Nanobody design against integration host factor subunit alpha

The target is integration host factor subunit alpha from Gammaproteobacteria.

Target sequence: MALTKADMVEMLYEQLGLNKREAKELVESFFEEVRLALENGRDVKLSGFGNFVLRTKKERPGRNPKTGQEIPISARRVVTFRPGQKLKARVEAYAGNQQ

Starting nanobody, numbered sequentially rather than by an antibody scheme: QVQLQESGGGLVAAGGSLRLSCAASGNTLDDYLTGWYRQAPGKERELVASIIDADLTYYADSVKGRFTISRDNAKNTVYLAMASLKPEDTAVYYCAALDLAAIFLGRSSRKKNGYWGQGTQVTVSS

Computed backbone of the complex, before any changes:
């Protein structure tokens, strides 16, 4: 079972009393800002949570392992999420089925 | 675990400006989604503005271009700069903070993660 935007909306309602419209707008605005930053080549740093980090992988020689034919590995921009220490500790401390 | 104290409210003429402060104690706001809410008499409380870190901000349409949220980590304080105030901005303004990670942990986080201040009155006279 995966966390969804709807679950985030429910958390905002439960903890802060935001109505459904306000919570949805906040969640959507947050992800839109993250998307825009990444599209424009900027990392996203969320203190106490983690970082979205951009890396550029350069084109380099490659080979098709089945045919032996040389095929260059093209340059590309990739996004990596790096969880922060606080988040890692909370995930590691969770006992799973104690709910 | 976090205690929040608002200040800076008061009476101001229409077109005027105020700056609200929300000072936090008990923990730093670094890891929190922090925001300002307001409740006018007879109305439901509404979100005004929120901030994550120093630059991920949200504003309600009714205040865009007039209000600015900011955070000073050294003072552990969130601000709401209000300009071009209108009588309809009259309300009690509340500061709130929610542990950012709790949003992403969902149901697995059962402890209290959200905190509220007591509020500060803003009155805009016509």
């Amino acid at each position: 079972m995966a966390l969804t935007k709807a679950d985030m909306v429910e958390m905002l309602y439960e903890q802060l009393g935001l109505n459904k419209r306000e919570a949805k707008e906040l969640v959507e605005s947050f992800f839109e800002e993250v998307r825009l930053a990444l599209e424009n080549g900027r990392d996203v740093k969320l203190s106490g949570f983690g970082n979205f980090v951009l890396r550029t992988k350069k084109e380099r020689p490659g080979r098709n392992p089945k045919t032996g034919q040389e095929i260059p590995i093209s340059a590309r921009r990739v996004v990596t999420f790096r969880p922060g220490q606080k988040l890692k500790a909370r995930v590691e401390a969770y006992a799973g089925n104690q709910q | 675990q976090v205690q929040l104290q608002e200040s800076g409210g008061g009476l101001v003429a229409a077109g005027g400006s105020l700056r609200l402060s929300c000072a936090a104690s008990g923990n730093t706001l670094d890891d929190y989604l922090t925001g300002w809410y307001r409740q006018a008499p007879g109305k439901e409380r509404e979100l005004v503005a929120s901030i994550i870190d120093a630059d991920l901000t949200y504003y309600a349409d009714s205040v865009k271009g007039r209000f600015t949220i900011s955070r000073d980590n050294a003072k552990n304080t969130v601000y709401l700069a209000m300009a071009s105030l209108k009588p309809e901005d009259t309300a009690v303004y509340y500061c709130a903070a929610l542990d950012l990670a709790a949003i992403f942990l969902g149901r697995s986080s059962r402890k209290k993660n959200g905190y509220w201040g007591q509020g500060t009155q803003v009155t805009v006279s016509s």

All structures here are modeled, and every verdict on binding is a prediction drawn from them, not a measurement.

1. Q: With the starting nanobody as the reference, what does F104A/L105A in CDR3 do? A: The pair is computed to be unfavorable. In the reference, Phe104 rests against target Met8, Phe30 and Phe49, and Leu105 lies along target Arg90. With both cut back to alanine, the model finds no reliable binding position. Lost hydrophobic bulk is the likely cause, though the two edits cannot be separated.

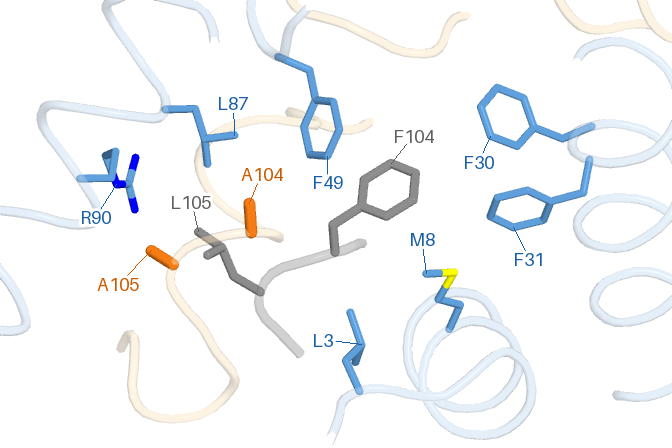
F104A/L105A near target Met8, Phe30, Phe49 and Arg90, with old side chains in gray, new ones in orange and target residues in blue. Dashes in these pictures mark polar contacts in a single prediction; only those that persist from model to model count as bonds in the text.

2. Q: How does L33F/F104A, in CDR1 and CDR3, compare? A: It scores below the reference. Binder Leu33 only grazes target Leu12 and Leu26, and enlarging it while removing the Phe104 ring again leaves the placement uncertain. The shared edit casts suspicion on F104A, since a methyl group can hardly replace a ring among the target's aromatic residues.

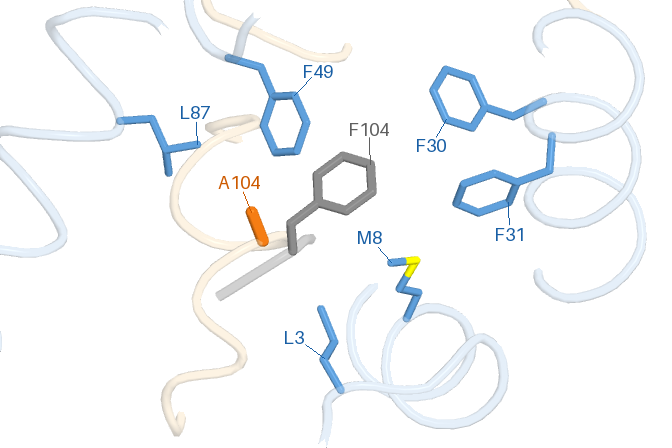
F104A with target Met8, Phe30, Phe31 and Phe49.

3. Q: What comes of D31E in CDR1? A: This candidate ranks higher and becomes the reference. Glu31 keeps the salt bridge to target Lys86 and trades a hydrogen bond to the Gly48 backbone for packing against both Ser47 and Gly48. Binder Leu100 also gains contact with target Leu46, while binder Asp53 loses its hydrogen bond to Ser47. The longer acid may let the loops settle better without giving up the charge pair.

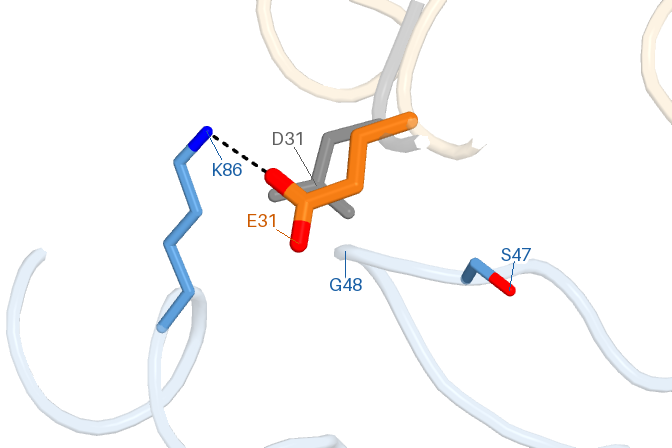
D31E beside target Ser47, Gly48 and Lys86.

4. Q: How does R107K in CDR3 fare? A: It ranks level with the reference and is not kept. Arg107 forms a salt bridge with target Glu14, whereas lysine merely brushes target Met11. That ion pair apparently contributes little, as is common for charges exposed to water.

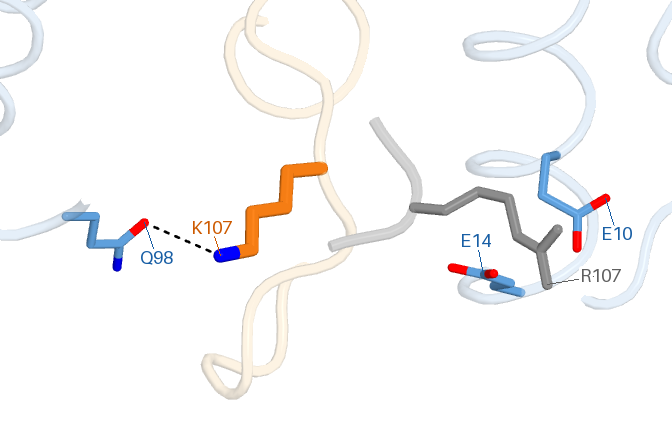
R107K with target Glu10 and Glu14.

5. Q: What about T57N/A96L, in CDR2 and CDR3? A: The pair is computed to be favorable, and both edits enter the reference. Neither residue makes much contact: position 57 shifts from the edge of target Ser29 to that of Glu33, and Leu96 lightly touches target Leu26 as well as Leu16. Nearby, binder Leu33 now packs against target Leu26 and Phe30, and binder Tyr37 hydrogen-bonds to the target Glu22 backbone, although binder Leu47 and Tyr58 each lose a hydrogen bond. The benefit may come from this reseating.

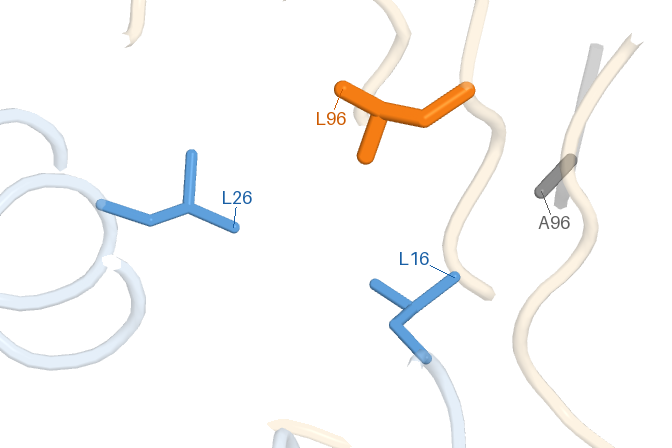
A96L near target Leu16 and Leu26.

6. Q: Does I103L/R107K in CDR3 change the ranking? A: The candidate ties with the reference, which stays. Leu103 adds target Met11 and Leu12 to the Met8 and Phe30 contacts of isoleucine, while Lys107 gives up arginine's salt bridges to target Glu10 and Glu14. A gain could be canceling a loss, or both edits could be neutral.

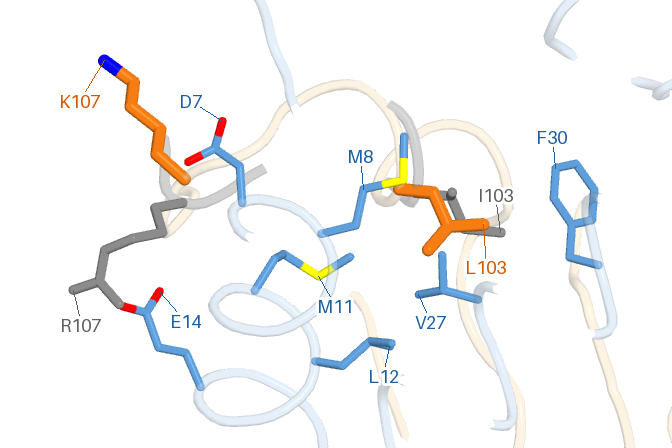
I103L/R107K with target Met8, Met11, Leu12, Glu14 and Phe30.

7. Q: What does I103L do alone? A: It makes no appreciable difference and is set aside. Leucine again spreads across target Met8, Met11, Leu12 and Phe30, and binder Phe104 picks up Met8. This greasy surface seems to accept either isomer, so extra contacts need not mean stronger predicted binding.

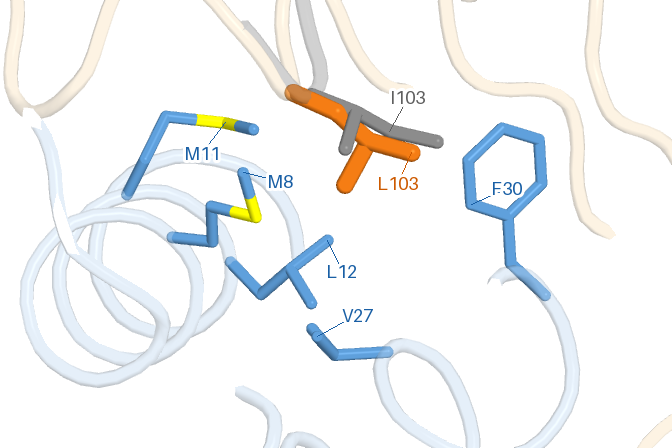
I103L among target Met8, Met11, Leu12, Val27 and Phe30.

8. Q: Where does L56V/G114N, in CDR2 and CDR3, place? A: It scores far below the reference. Val56 retains leucine's contact with target Glu33 and adds Val44. Asn114, however, loses the backbone hydrogen bond that glycine makes to target Gln15, and binder Leu98 and Ala102 come away from target Met11. A side chain at 114 may distort the loop, but neither edit is tested alone.

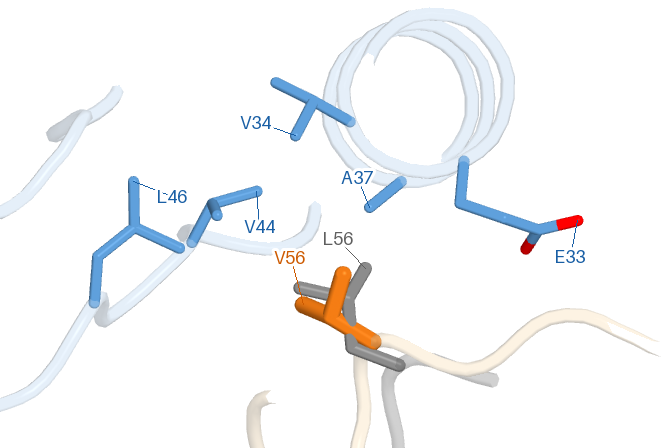
L56V with target Glu33, Val34, Ala37 and Val44.

9. Q: What is the effect of A97D/G106R in CDR3? A: It is computed to be strongly unfavorable. Ala97 just reaches target Leu16, while aspartate holds no stable contact. Arg106 lies against target Met11, which glycine hardly meets. Elsewhere, binder Glu31, Tyr37 and Glu44 lose contacts with target Ser47, Glu22 and Arg21, respectively. New charges beside nonpolar residues may be shifting the whole nanobody.

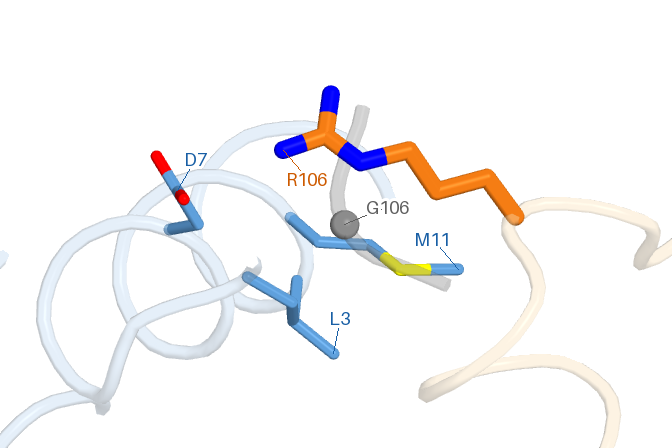
G106R near target Leu3, Asp7 and Met11, with the old binder superimposed on the new pose.

10. Q: How does N57H/A102M, in CDR2 and CDR3, perform? A: This candidate ranks lower. His57 stays at the fringe of target Glu33, as asparagine does. Ala102 sits snugly on target Met11, but the larger methionine only skims it, and binder Ile103 loses target Phe30. Position 102 may have room for only a small residue, though histidine could share the blame.

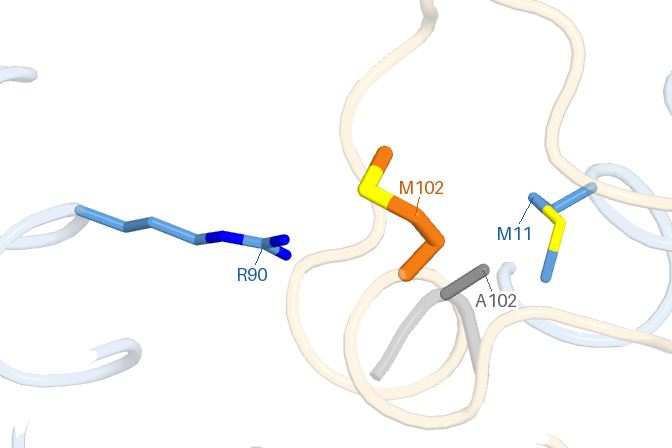
A102M with target Met11 and Arg90.

11. Q: What follows from D30Y/L98D, in CDR1 and CDR3? A: The pair ranks far lower. Binder Asp30 has only a glancing contact with target Ser47, whereas Leu98 nestles against target Met11 and Leu12. After the edits, no dependable pose emerges. Burying a carboxylate on that hydrophobic patch would be costly, making L98D the likelier cause, although this is unproven.

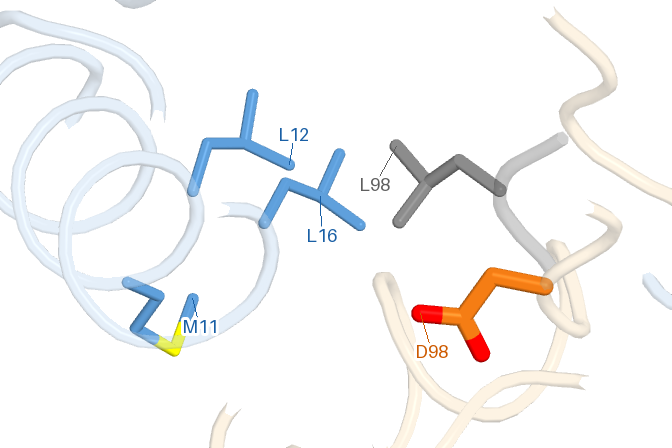
L98D facing target Met11, Leu12 and Leu16.

12. Q: And Y58R/K112L, in CDR2 and CDR3? A: It scores well below the reference, by a large margin. Tyr58 covers target Ser29 and Glu33, but arginine keeps only Ser29. Leu112 gains packing on target Met11, Leu12 and Gln15, plus a backbone hydrogen bond to Gln15, which lysine scarcely reaches. Meanwhile, framework residues Tyr37, Glu44 and Leu47 lose contacts with target Glu22, Arg21 and Leu26. The local gain may come at the expense of the wider fit.

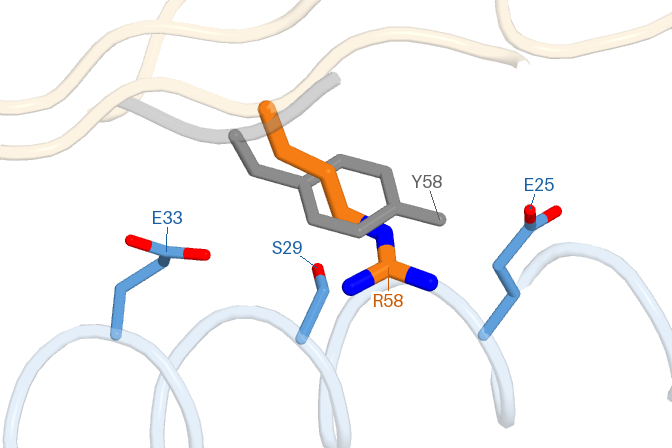
Y58R beside target Glu25, Ser29 and Glu33.

13. Q: What does L33F/D55A, in CDR1 and CDR2, yield? A: It is computed to be unfavorable. Phe33 meets target Leu26 and Phe30 just as leucine does, and Ala55 preserves the backbone hydrogen bond to target Arg42. However, binder Tyr37 loses its bond to target Glu22, and binder Leu47 leaves target Leu26. The ring may crowd the framework away, or the missing acid near Arg42 may matter.

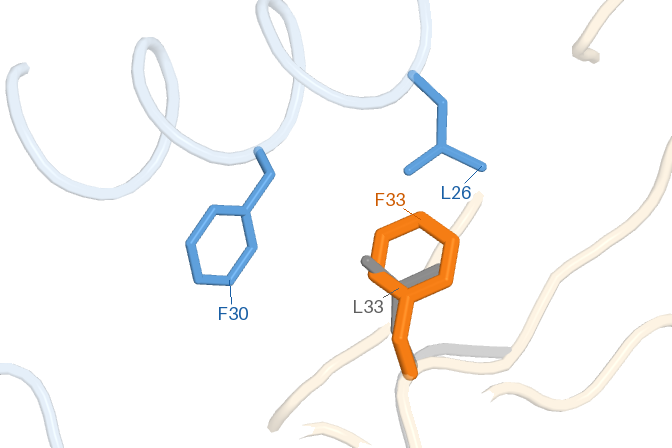
L33F against target Leu26 and Phe30.

14. Q: How does R107K alone compare with the current reference? A: The two score about the same, so arginine stays. Its salt bridges to target Glu10 and Glu14 give way to faint lysine contacts with Asp7 and Glu14. Either base seems adequate beside this acidic patch.

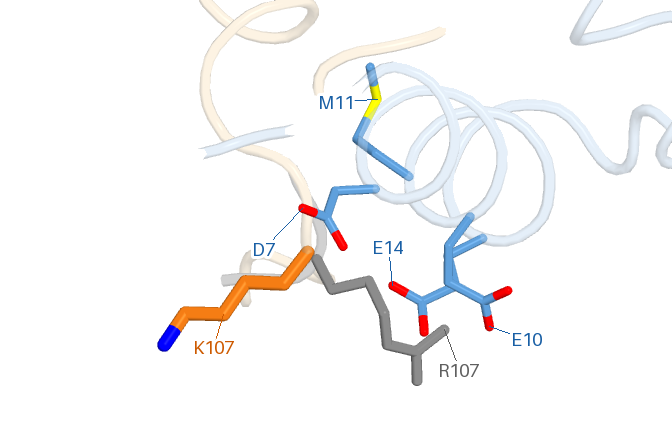
R107K with target Asp7, Glu10, Met11 and Glu14.

15. Q: Does N57D in CDR2 matter? A: It is computed to be neutral and is not adopted. Aspartate, like asparagine, hardly touches target Glu33, so the added negative charge probably stays in solvent.

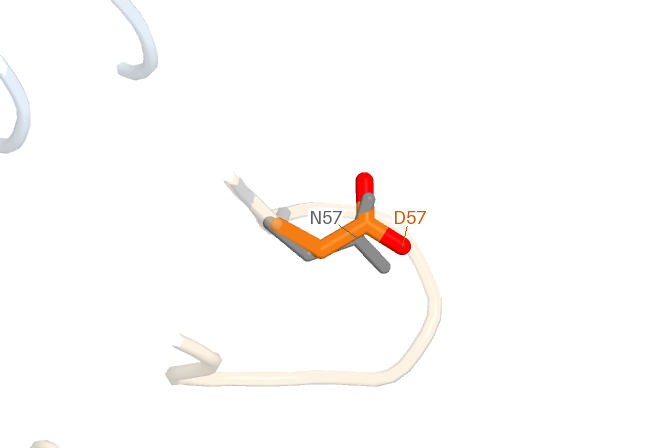
N57D, with no target residue close enough to be drawn.

16. Q: What happens when N57T restores the original residue? A: The ranking is essentially unchanged, and Asn57 remains. Threonine is equally peripheral to target Glu33, although neighboring CDR2 residues gain contacts and binder Leu33 loses target Phe30. Because this candidate retains Leu96, it points to A96L as the source of the gain in candidate 5.

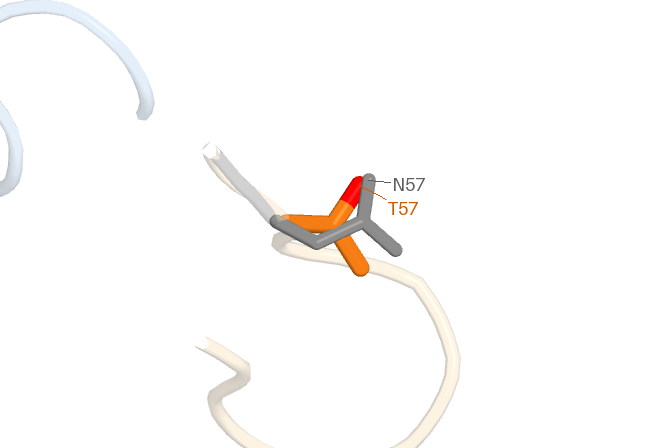
N57T, with no target residue near enough to appear.

17. Q: How does A101E in CDR3 rank? A: It comes out even with the reference and is dropped. Alanine only borders target Phe49 and Arg90, while glutamate forms salt bridges with target Lys86 and Arg90. The cost of stripping water from these charges may offset their attraction.

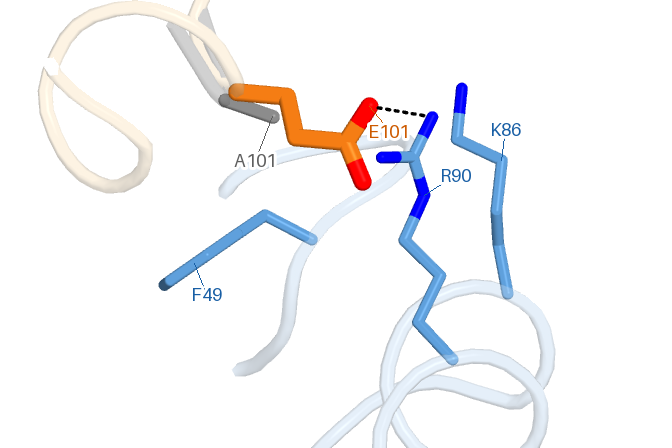
A101E near target Phe49, Lys86 and Arg90.

18. Q: What results from D99H/I103L in CDR3? A: The candidate scores above the reference and replaces it. Binder Asp99 pairs with target Lys86 and Arg90 in the starting design but has no persistent contact by this stage, and histidine has none either. Leu103 keeps target Phe30 and exchanges Met8 for Met11, while binder Phe104 takes up Met8. Since I103L alone is neutral, the gain presumably needs His99, alone or in combination. The contacts do not show why.

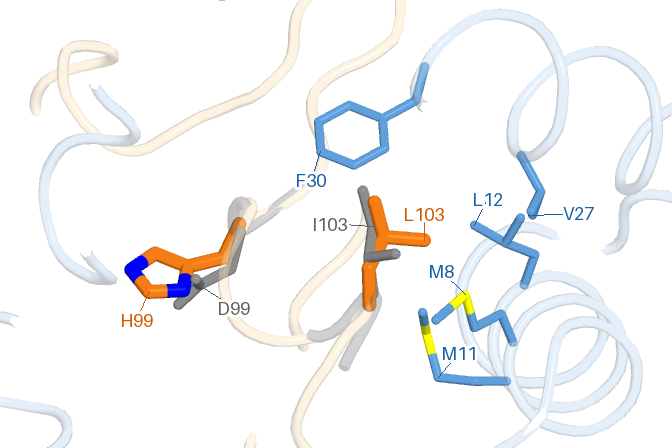
D99H/I103L with target Met8, Met11, Leu12 and Phe30.

19. Q: What does G106F in CDR3 do? A: It scores on a par with the reference and is not retained. Glycine lightly touches target Leu3 and Met11, whereas the ring lies on Met1, Ala2 and Leu3. A chain end is often mobile, which may explain why covering it earns little.

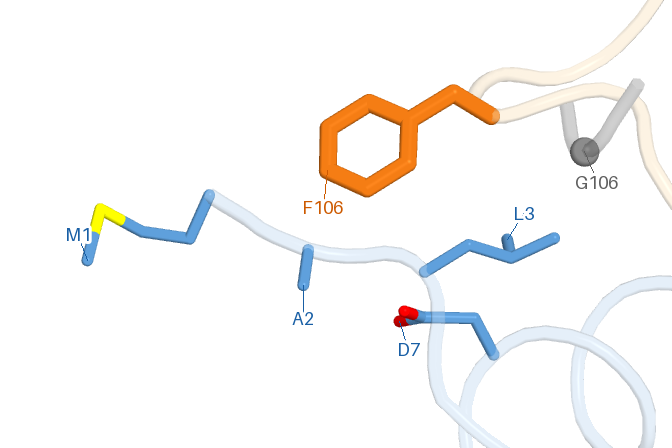
G106F beside target Met1, Ala2, Leu3 and Asp7.

The best design overall is candidate 18, carrying D31E/T57N/A96L/D99H/I103L. It ranks far higher than the start, and its interface is predicted with confidence.

Final sequence: QVQLQESGGGLVAAGGSLRLSCAASGNTLDEYLTGWYRQAPGKERELVASIIDADLNYYADSVKGRFTISRDNAKNTVYLAMASLKPEDTAVYYCLALHLAALFLGRSSRKKNGYWGQGTQVTVSS

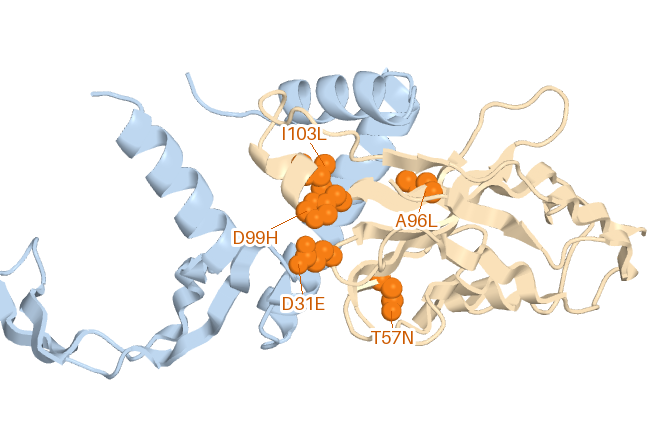
The whole final complex, with the target in pale blue, the binder in pale orange and side chains that differ from the start as orange spheres.

The predictions favor a hydrophobic CDR3 on the target's nonpolar face. Binder Phe104 supplies a ring against target Met8, Phe30, Phe31 and Phe49, while Leu98, Leu100 and leucine or isoleucine at 103 cover target Met11, Leu12, Phe30 and Leu46. Small Ala102 fits against Met11, and leucine appears preferable to alanine at binder position 96.

Around this core, the models favor glutamate at 31 near target Lys86 and retain Leu33 on target Leu26, Tyr58 on target Ser29 and Glu33, and Gly114 bonded through its backbone to target Gln15. Framework residues Tyr37, Glu44, Arg45, Leu47 and Trp116 hold the target from Leu16 to Leu26. His99 accompanies an unexplained gain, and binder positions 57, 101 and 107 show some tolerance.

The predictions discourage shrinking Phe104, placing acids at 97 or 98, enlarging 102 or 114, and loosening the framework contacts, though all these warnings rest on paired edits. Extra salt bridges or packing at the rim bring no computed benefit on their own.